Mutating a minibinder against an ester cyclase

The target is an ester cyclase from Sphingobacteriaceae.

Target sequence: MPDLQFKIDFIVASENQVASRLIFHCTPKAEFKGIPVNGRKVLFAEHVFYKLLDDKISEVSLLIDTDAIRAQISQ

Starting binder sequence: GVRIVIKEARLRLRKGRKPRLTLKAEVDDEDVELEFEVDSIEQAFIALSVFIGAVTVYGSVEEAFEIVRRVLRQ

The predicted pose of the binder on its target:
């Protein structure tokens, strides 16, 4: 059973772009942007922006709410 | 940290079979190509978004791929 739980807040699309916001609830196993791994389960938002070209995803931009993760790990 | 660059994702429609999403990515400077079957375009973006998040927090392409496969089967 995977530890990762998620909910889709929204997925919206235009002609050549897609944006998603997911809420993850999981226990990180890898250091991310200087945030240490300490075994705590965290709740955070993930935002992904996709650009489409010729029926392919040509660009992906990721923004994770690292401030929320850092705050929860530091408790 | 884990660094992820999605180079390309393609949704291929196939006659008589589920659509197949092919993902080309670079994870910590290593090229990977992954495929999974999806039921819709929306599910393809769900799979991608879950994959990206899982690789980021678990640091493992294999674990992230298996998580996505399980999510798609539920």
């Amino acid at each position: 059973m995977p530890d990762l739980q998620f909910k889709i807040d929204f997925i919206v699309a235009s002609e050549n772009q897609v944006a998603s916001r997911l809420i993850f609830h999981c226990t990180p196993k890898a250091e991310f942007k200087g945030i240490p791994v300490n075994g705590r389960k965290v709740l955070f938002a993930e935002h992904v922006f996709y650009k489409l070209l010729d029926d392919k995803i040509s660009e992906v931009s990721l923004l994770i709410d690292t401030d929320a993760i850092r705050a929860q790990i530091s408790q | 940290g884990v660094r992820i660059v999605i180079k390309e994702a393609r949704l291929r429609l196939r006659k008589g079979r589920k659509p197949r999403l092919t993902l080309k990515a670079e994870v910590d400077d290593e090229d990977v190509e992954l495929e999974f079957e999806v039921d819709s375009i929306e599910q393809a973006f769900i799979a991608l978004s879950v994959f990206i998040g899982a690789v980021t927090v678990y640091g493992s392409v294999e674990e992230a791929f298996e998580i996505v496969r399980r999510v798609l089967r539920q």

All structures and outcomes here are predicted by computer rather than measured, and real binding may differ.

1. The variant with binder valine 50 to threonine and tyrosine 58 to phenylalanine is predicted to perform worse against the target than the starting design. Both positions lie in the first helix. Tyr58 hydrogen-bonds to the target's Asp3 and Leu4 backbone, whereas phenylalanine, lacking the hydroxyl, only packs in that area. Thr50 still meets target Phe6, but brings a polar group to a nonpolar contact. Either mutation could be responsible.

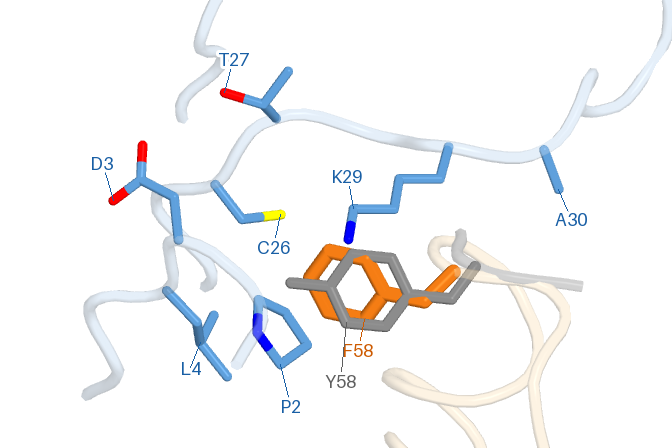
Tyrosine 58 to phenylalanine near target Asp3 and Leu4, with the old side chain gray, the new one orange and target residues blue. The close-ups each come from a single predicted structure, whose polar contacts are dashed; only those that persist from model to model count as bonds in the text.

2. With isoleucine 52 to methionine and valine 57 to arginine in the first helix, the binder's predicted association deteriorates sharply. Ile52 originally touches target Leu62, while Val57 nestles among target Cys26, Pro28 and Phe44. The variant cannot be placed reliably, so its contacts are unknown. A long, charged arginine plausibly fits the valine's niche poorly, though methionine may contribute.

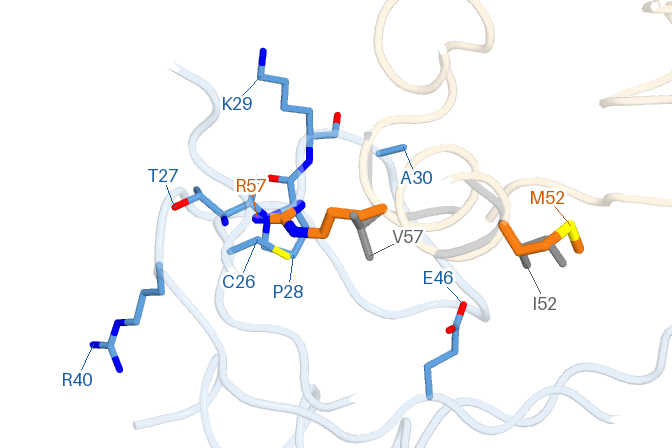
Valine 57 to arginine and isoleucine 52 to methionine, laid onto the earlier pose near target Cys26, Pro28 and Glu46.

3. Where isoleucine 6 is changed to leucine, the binder's predicted affinity is preserved. Both side chains reach from the first strand to target Val60, so this contact appears indifferent to where the chain branches. The starting design remains the best design so far.

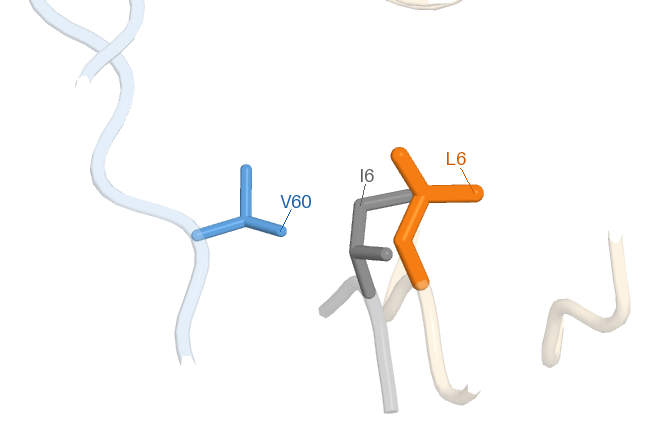
Isoleucine 6 to leucine beside target Val60.

4. Relative to the best design so far, valine 71 to isoleucine leaves the modelled association about the same. This residue in the binder's second helix rests against target Phe6 in either form. The extra carbon finds no new partner, and the mutation is not kept.

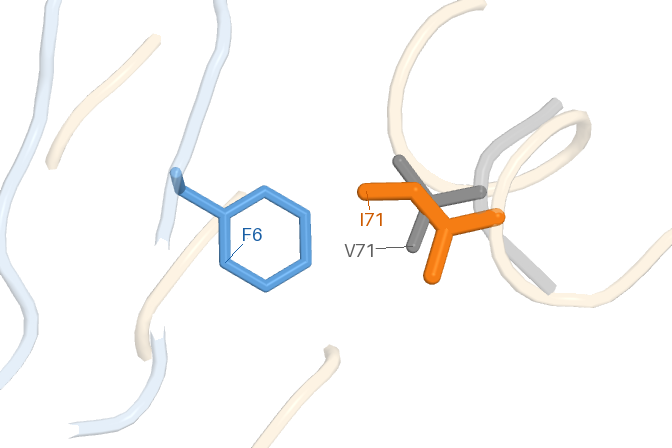
Valine 71 to isoleucine beside target Phe6.

5. The modelled interface with arginine 10 to lysine is likely as good as that of the best design so far. On the binder's first strand, either residue lies against target Lys56. The swap leaves positive charge next to positive charge, so any repulsion presumably persists. Arginine stays.

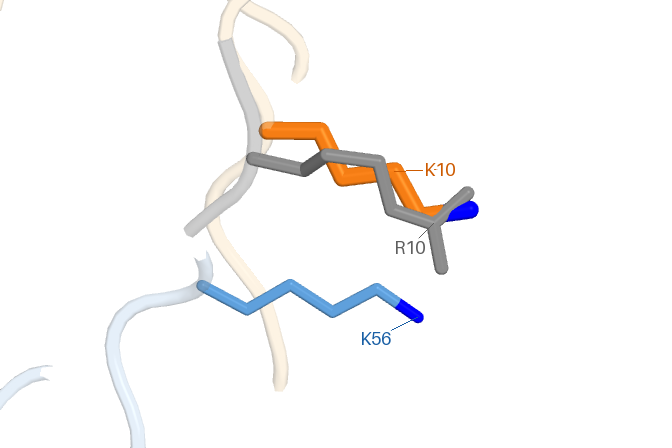
Arginine 10 to lysine beside target Lys56.

6. Against the target, the variant with serine 49 to tryptophan and glycine 53 to lysine is predicted to perform far worse than the best design so far. In the binder's first helix, Ser49 hydrogen-bonds to target Ser20 and Tyr50, and the Gly53 backbone bonds to target Glu46. No dependable arrangement emerges for the variant. Small residues probably let this helix approach closely, and either bulky replacement could prevent that.

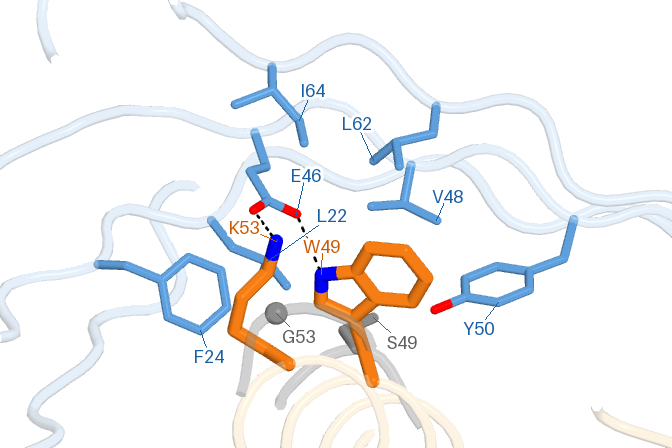
Serine 49 to tryptophan and glycine 53 to lysine, with target Leu22, Glu46 and Tyr50.

7. With isoleucine 6 to arginine, the predicted association seems to hold. The binder's first strand gives up its packing against target Val60, Ile57 and Lys56, while binder Glu63 gains contact with target Lys29, and binder Glu66 with target Met1 and Pro2. These gains may offset the losses, but the mutation is not adopted.

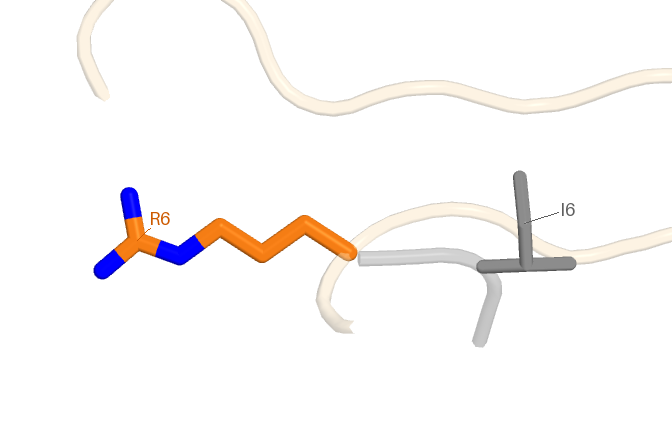
Isoleucine 6 to arginine, with the old binder laid onto the new pose and no target residue near enough to draw.

8. Where lysine 7 to valine is paired with isoleucine 52 to valine, the binder's computed affinity is maintained. Position 7, on the first strand, has no stable target partner before or after. Val52 still reaches target Leu62, suggesting that a slightly smaller hydrophobic residue suffices there. Neither mutation is carried forward.

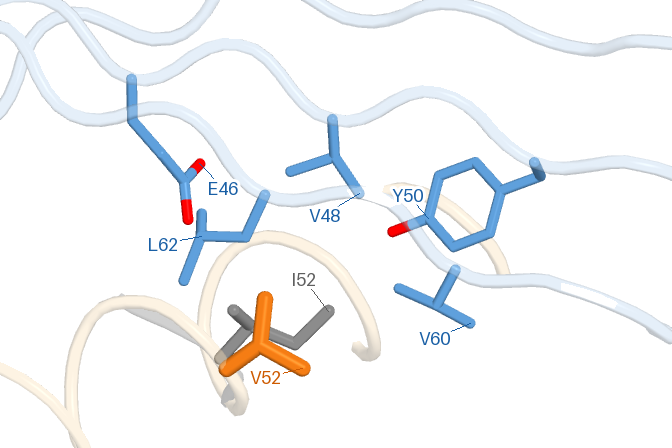
Isoleucine 52 to valine near target Val48, Val60 and Leu62.

9. Compared with the best design so far, glutamate 8 to glutamine makes little difference to the predicted association. Neither residue engages the target consistently from this spot on the binder's first strand, which may be why removing the charge matters so little. Glutamate is retained.

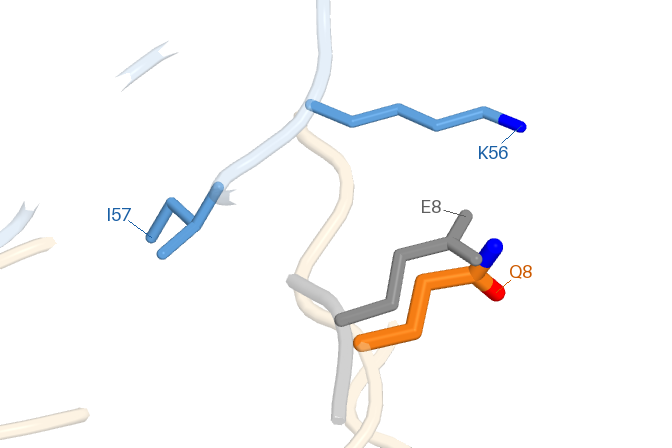
Glutamate 8 to glutamine near target Lys56 and Ile57.

10. The predicted interface with phenylalanine 45 to methionine and serine 49 to methionine is likely worse than that of the best design so far. In the binder's first helix, Met45 keeps the ring's contacts with target Val18 and Tyr50 but loses Ile57. Met49 lies against target Ser20, Leu22 and Val48, without serine's hydrogen bonds to Ser20 and Tyr50. The added packing apparently cannot repay these losses, although the mutations' effects cannot be separated.

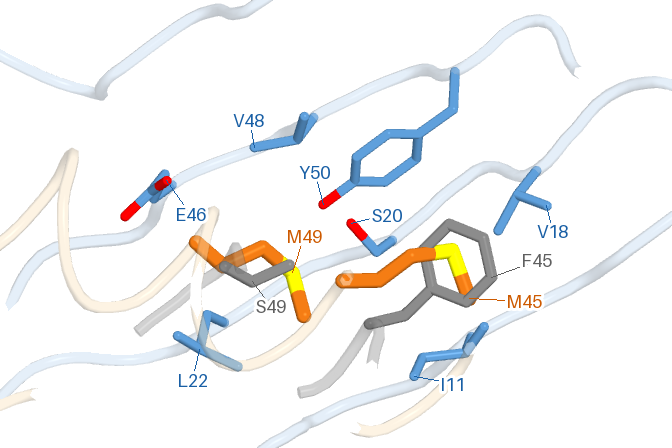
Serine 49 to methionine and phenylalanine 45 to methionine among target Val18, Ser20, Leu22 and Tyr50.

11. The variant with leucine 48 to tyrosine and isoleucine 67 to tyrosine is expected to perform worse than the best design so far. Binder Tyr48 adds target Ile57 and Val60 to leucine's contact with Tyr50. In the second helix, Tyr67 trades target Pro2 for Leu4 and Phe6, hydrogen-bonding to the Leu4 backbone. However, binder Ile46 loses target Phe6, and binder Val57 loses target Pro28. The larger rings may gain their contacts by unsettling others.

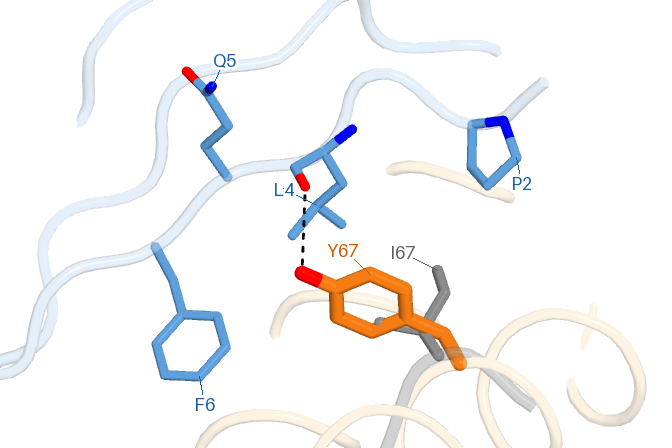
Isoleucine 67 to tyrosine near target Pro2, Leu4 and Phe6.

12. With lysine 7 to methionine and serine 49 to valine, the modelled association deteriorates greatly. Binder position 7 still has no lasting contact. Val49 touches target Leu22, Phe24, Glu46 and Val48, but serine's hydrogen bonds disappear. Since position 7 accepts valine in trial 8, the lost serine is the likelier cause, though that remains an inference.

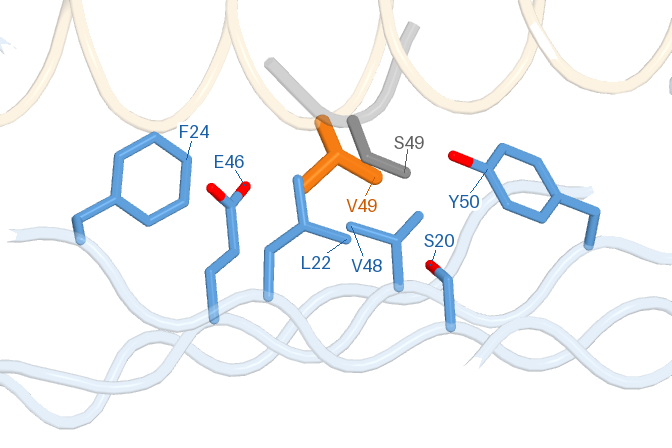
Serine 49 to valine among target Ser20, Leu22, Phe24 and Tyr50.

13. Where valine 2 is changed to glutamate, the binder's predicted affinity stays level. Valine in this loop only grazes target Ala30 and Glu31, and glutamate only grazes Glu31. The position seems too peripheral for the new charge to matter, and the starting design still stands.

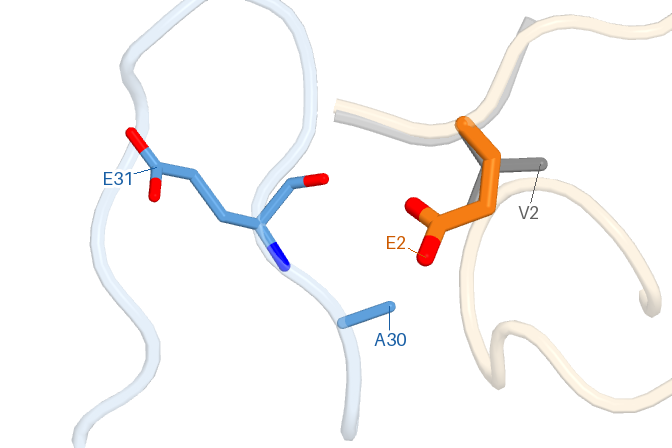
Valine 2 to glutamate near target Ala30 and Glu31.

14. Relative to the best design so far, threonine 56 to leucine with glycine 59 to glutamate strengthens the predicted association, and both are carried forward. In the binder's first helix, Thr56 sits against target Phe32 and Ile64, whereas Leu56 only brushes these and Leu62. In the following loop, Gly59 hardly reaches target Ala30, but Glu59 lies against target Lys29, where opposite charges may help. Nearby, binder Val57 exchanges target Phe44 for Phe32 and loses its backbone bond to Ala30, while binder Tyr58 leaves target Lys29. Neither mutation can take sole credit.

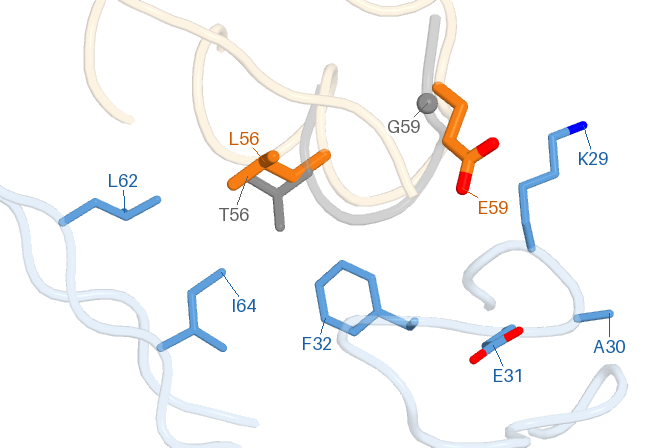
Threonine 56 to leucine and glycine 59 to glutamate near target Lys29, Phe32 and Ile64.

15. The computed interface with isoleucine 6 to threonine and valine 71 to isoleucine is likely far worse than that of the best design so far. Binder Thr6 retains only a faint contact with target Val60, and Ile71 still meets target Phe6. Binder Val57 shifts back from target Phe32 to Phe44. The contacts do not explain so large a drop, since the starting design tolerates both Ile71 and loss of the Val60 contact separately.

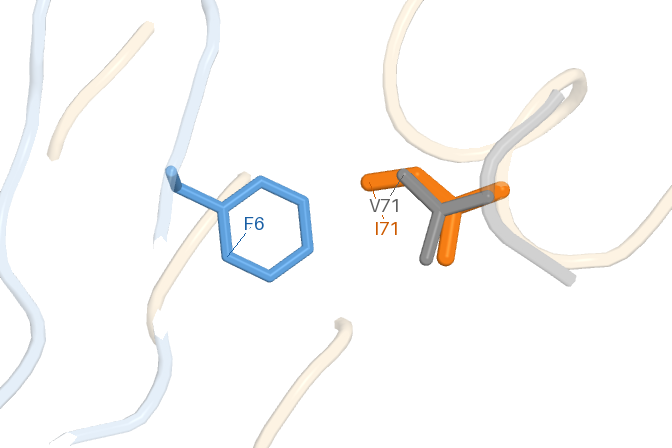
Valine 71 to isoleucine next to target Phe6.

16. Against the target, the glutamate 59 to methionine variant is predicted to perform worse than the best design so far. Both residues reach from the binder's loop to target Lys29, but methionine is uncharged. This lone mutation suggests that attraction to the lysine matters beyond simple packing.

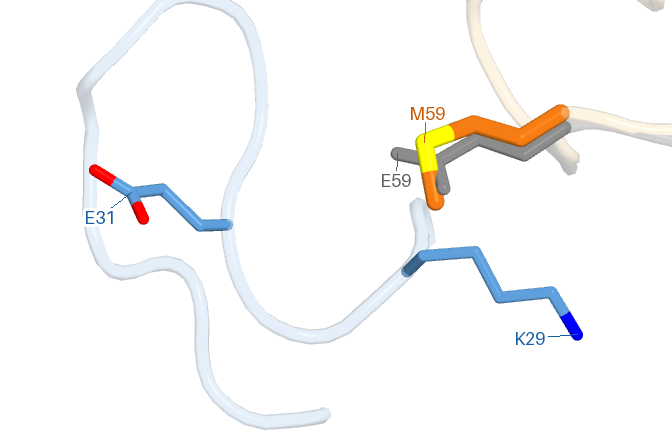
Glutamate 59 to methionine near target Lys29 and Glu31.

17. With leucine 56 to tryptophan and glutamate 59 to aspartate, the predicted association deteriorates severely. Where leucine touches lightly, binder Trp56 presses against target Phe32, Ile64, Thr66 and Ile69, and binder Val57 again moves from target Phe32 to Phe44. Asp59 keeps the negative charge and the contact with target Lys29. The large ring may displace the helix end, or the shorter acid may position its charge less well.

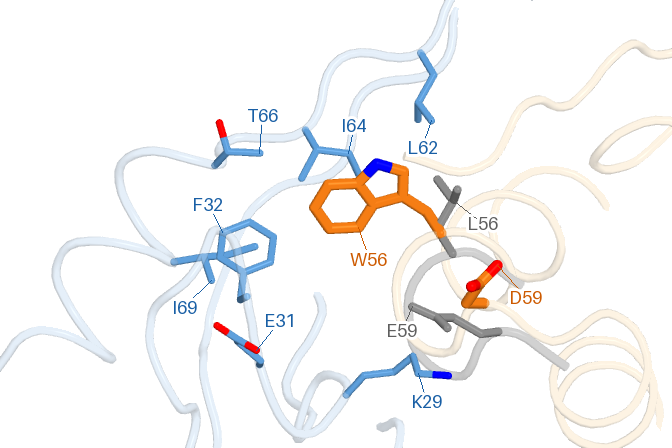
Leucine 56 to tryptophan and glutamate 59 to aspartate near target Lys29, Phe32, Ile64 and Ile69.

18. Where leucine 11 is changed to isoleucine, the binder's predicted affinity climbs, and the mutation is kept. Leu11, on the first strand, has no persistent target contact, while Ile11 forms a backbone-to-backbone hydrogen bond with target Asp55. The side chain's role is therefore probably indirect. Isoleucine branches close to the backbone and favors an extended shape, which may help continue the strand pairing already made by binder Ala9 and target Ile57.

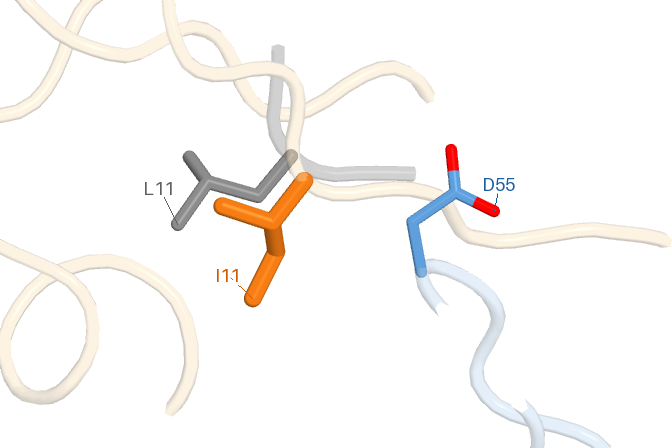
Leucine 11 to isoleucine beside target Asp55.

19. Relative to the best design so far, leucine 72 to phenylalanine weakens the modelled association and is dropped. Neither residue makes steady contact with the target from the binder's second helix, yet binder Ile6 loses target Val60. The ring may disturb the binder's own packing, but the contacts leave the cause unclear.

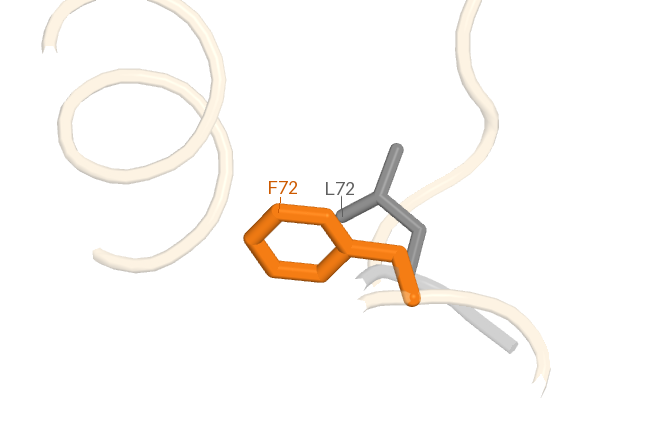
Leucine 72 to phenylalanine, with no target residue near enough to draw.

The best design overall comes from trial 18 and combines leucine 11 to isoleucine, threonine 56 to leucine and glycine 59 to glutamate. It is predicted to bind far better than the starting design, and its interface is modelled with confidence.

Final binder sequence: GVRIVIKEARIRLRKGRKPRLTLKAEVDDEDVELEFEVDSIEQAFIALSVFIGAVLVYESVEEAFEIVRRVLRQ

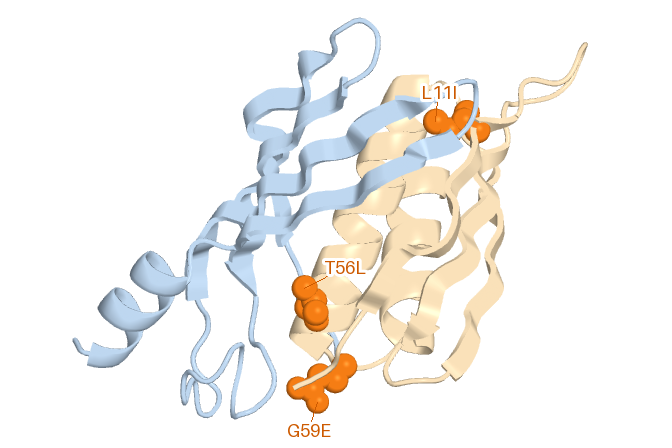
The final complex, with the target pale blue, the binder pale orange and side chains that differ from the start as orange spheres.

The predictions favor a binder whose first helix sets small residues among hydrophobic ones. Ser49 supplies a compact hydroxyl for target Ser20 and Tyr50, and Gly53 brings its backbone to target Glu46. Around them, binder Phe45 and Leu48 cover target Tyr50, isoleucine or valine at position 52 meets target Leu62, and Val57 fits against target Cys26, Pro28 and Phe32. Binder Tyr58 offers both a ring and a hydroxyl to the target's Pro2 to Leu4 segment. Support for these choices comes from paired mutations, so their individual importance is uncertain.

At the edges, the predictions favor binder Leu56 together with a glutamate at position 59 facing target Lys29. They also favor a strand-forming isoleucine at binder position 11, whose backbone pairs with target Asp55. In the final design, binder Arg10 forms a salt bridge with that same aspartate.

They disfavor variants that put larger hydrophobic residues at binder position 49, long positive side chains at 53 or 57, or new aromatic rings at 48, 56, 67 or 72, as well as those lacking the Tyr58 hydroxyl or the Glu59 charge. Extra packing alone is a poor guide on this target, and positions that seem tolerant one at a time, such as binder 6 and 71, need checking again when changed together or in a new background.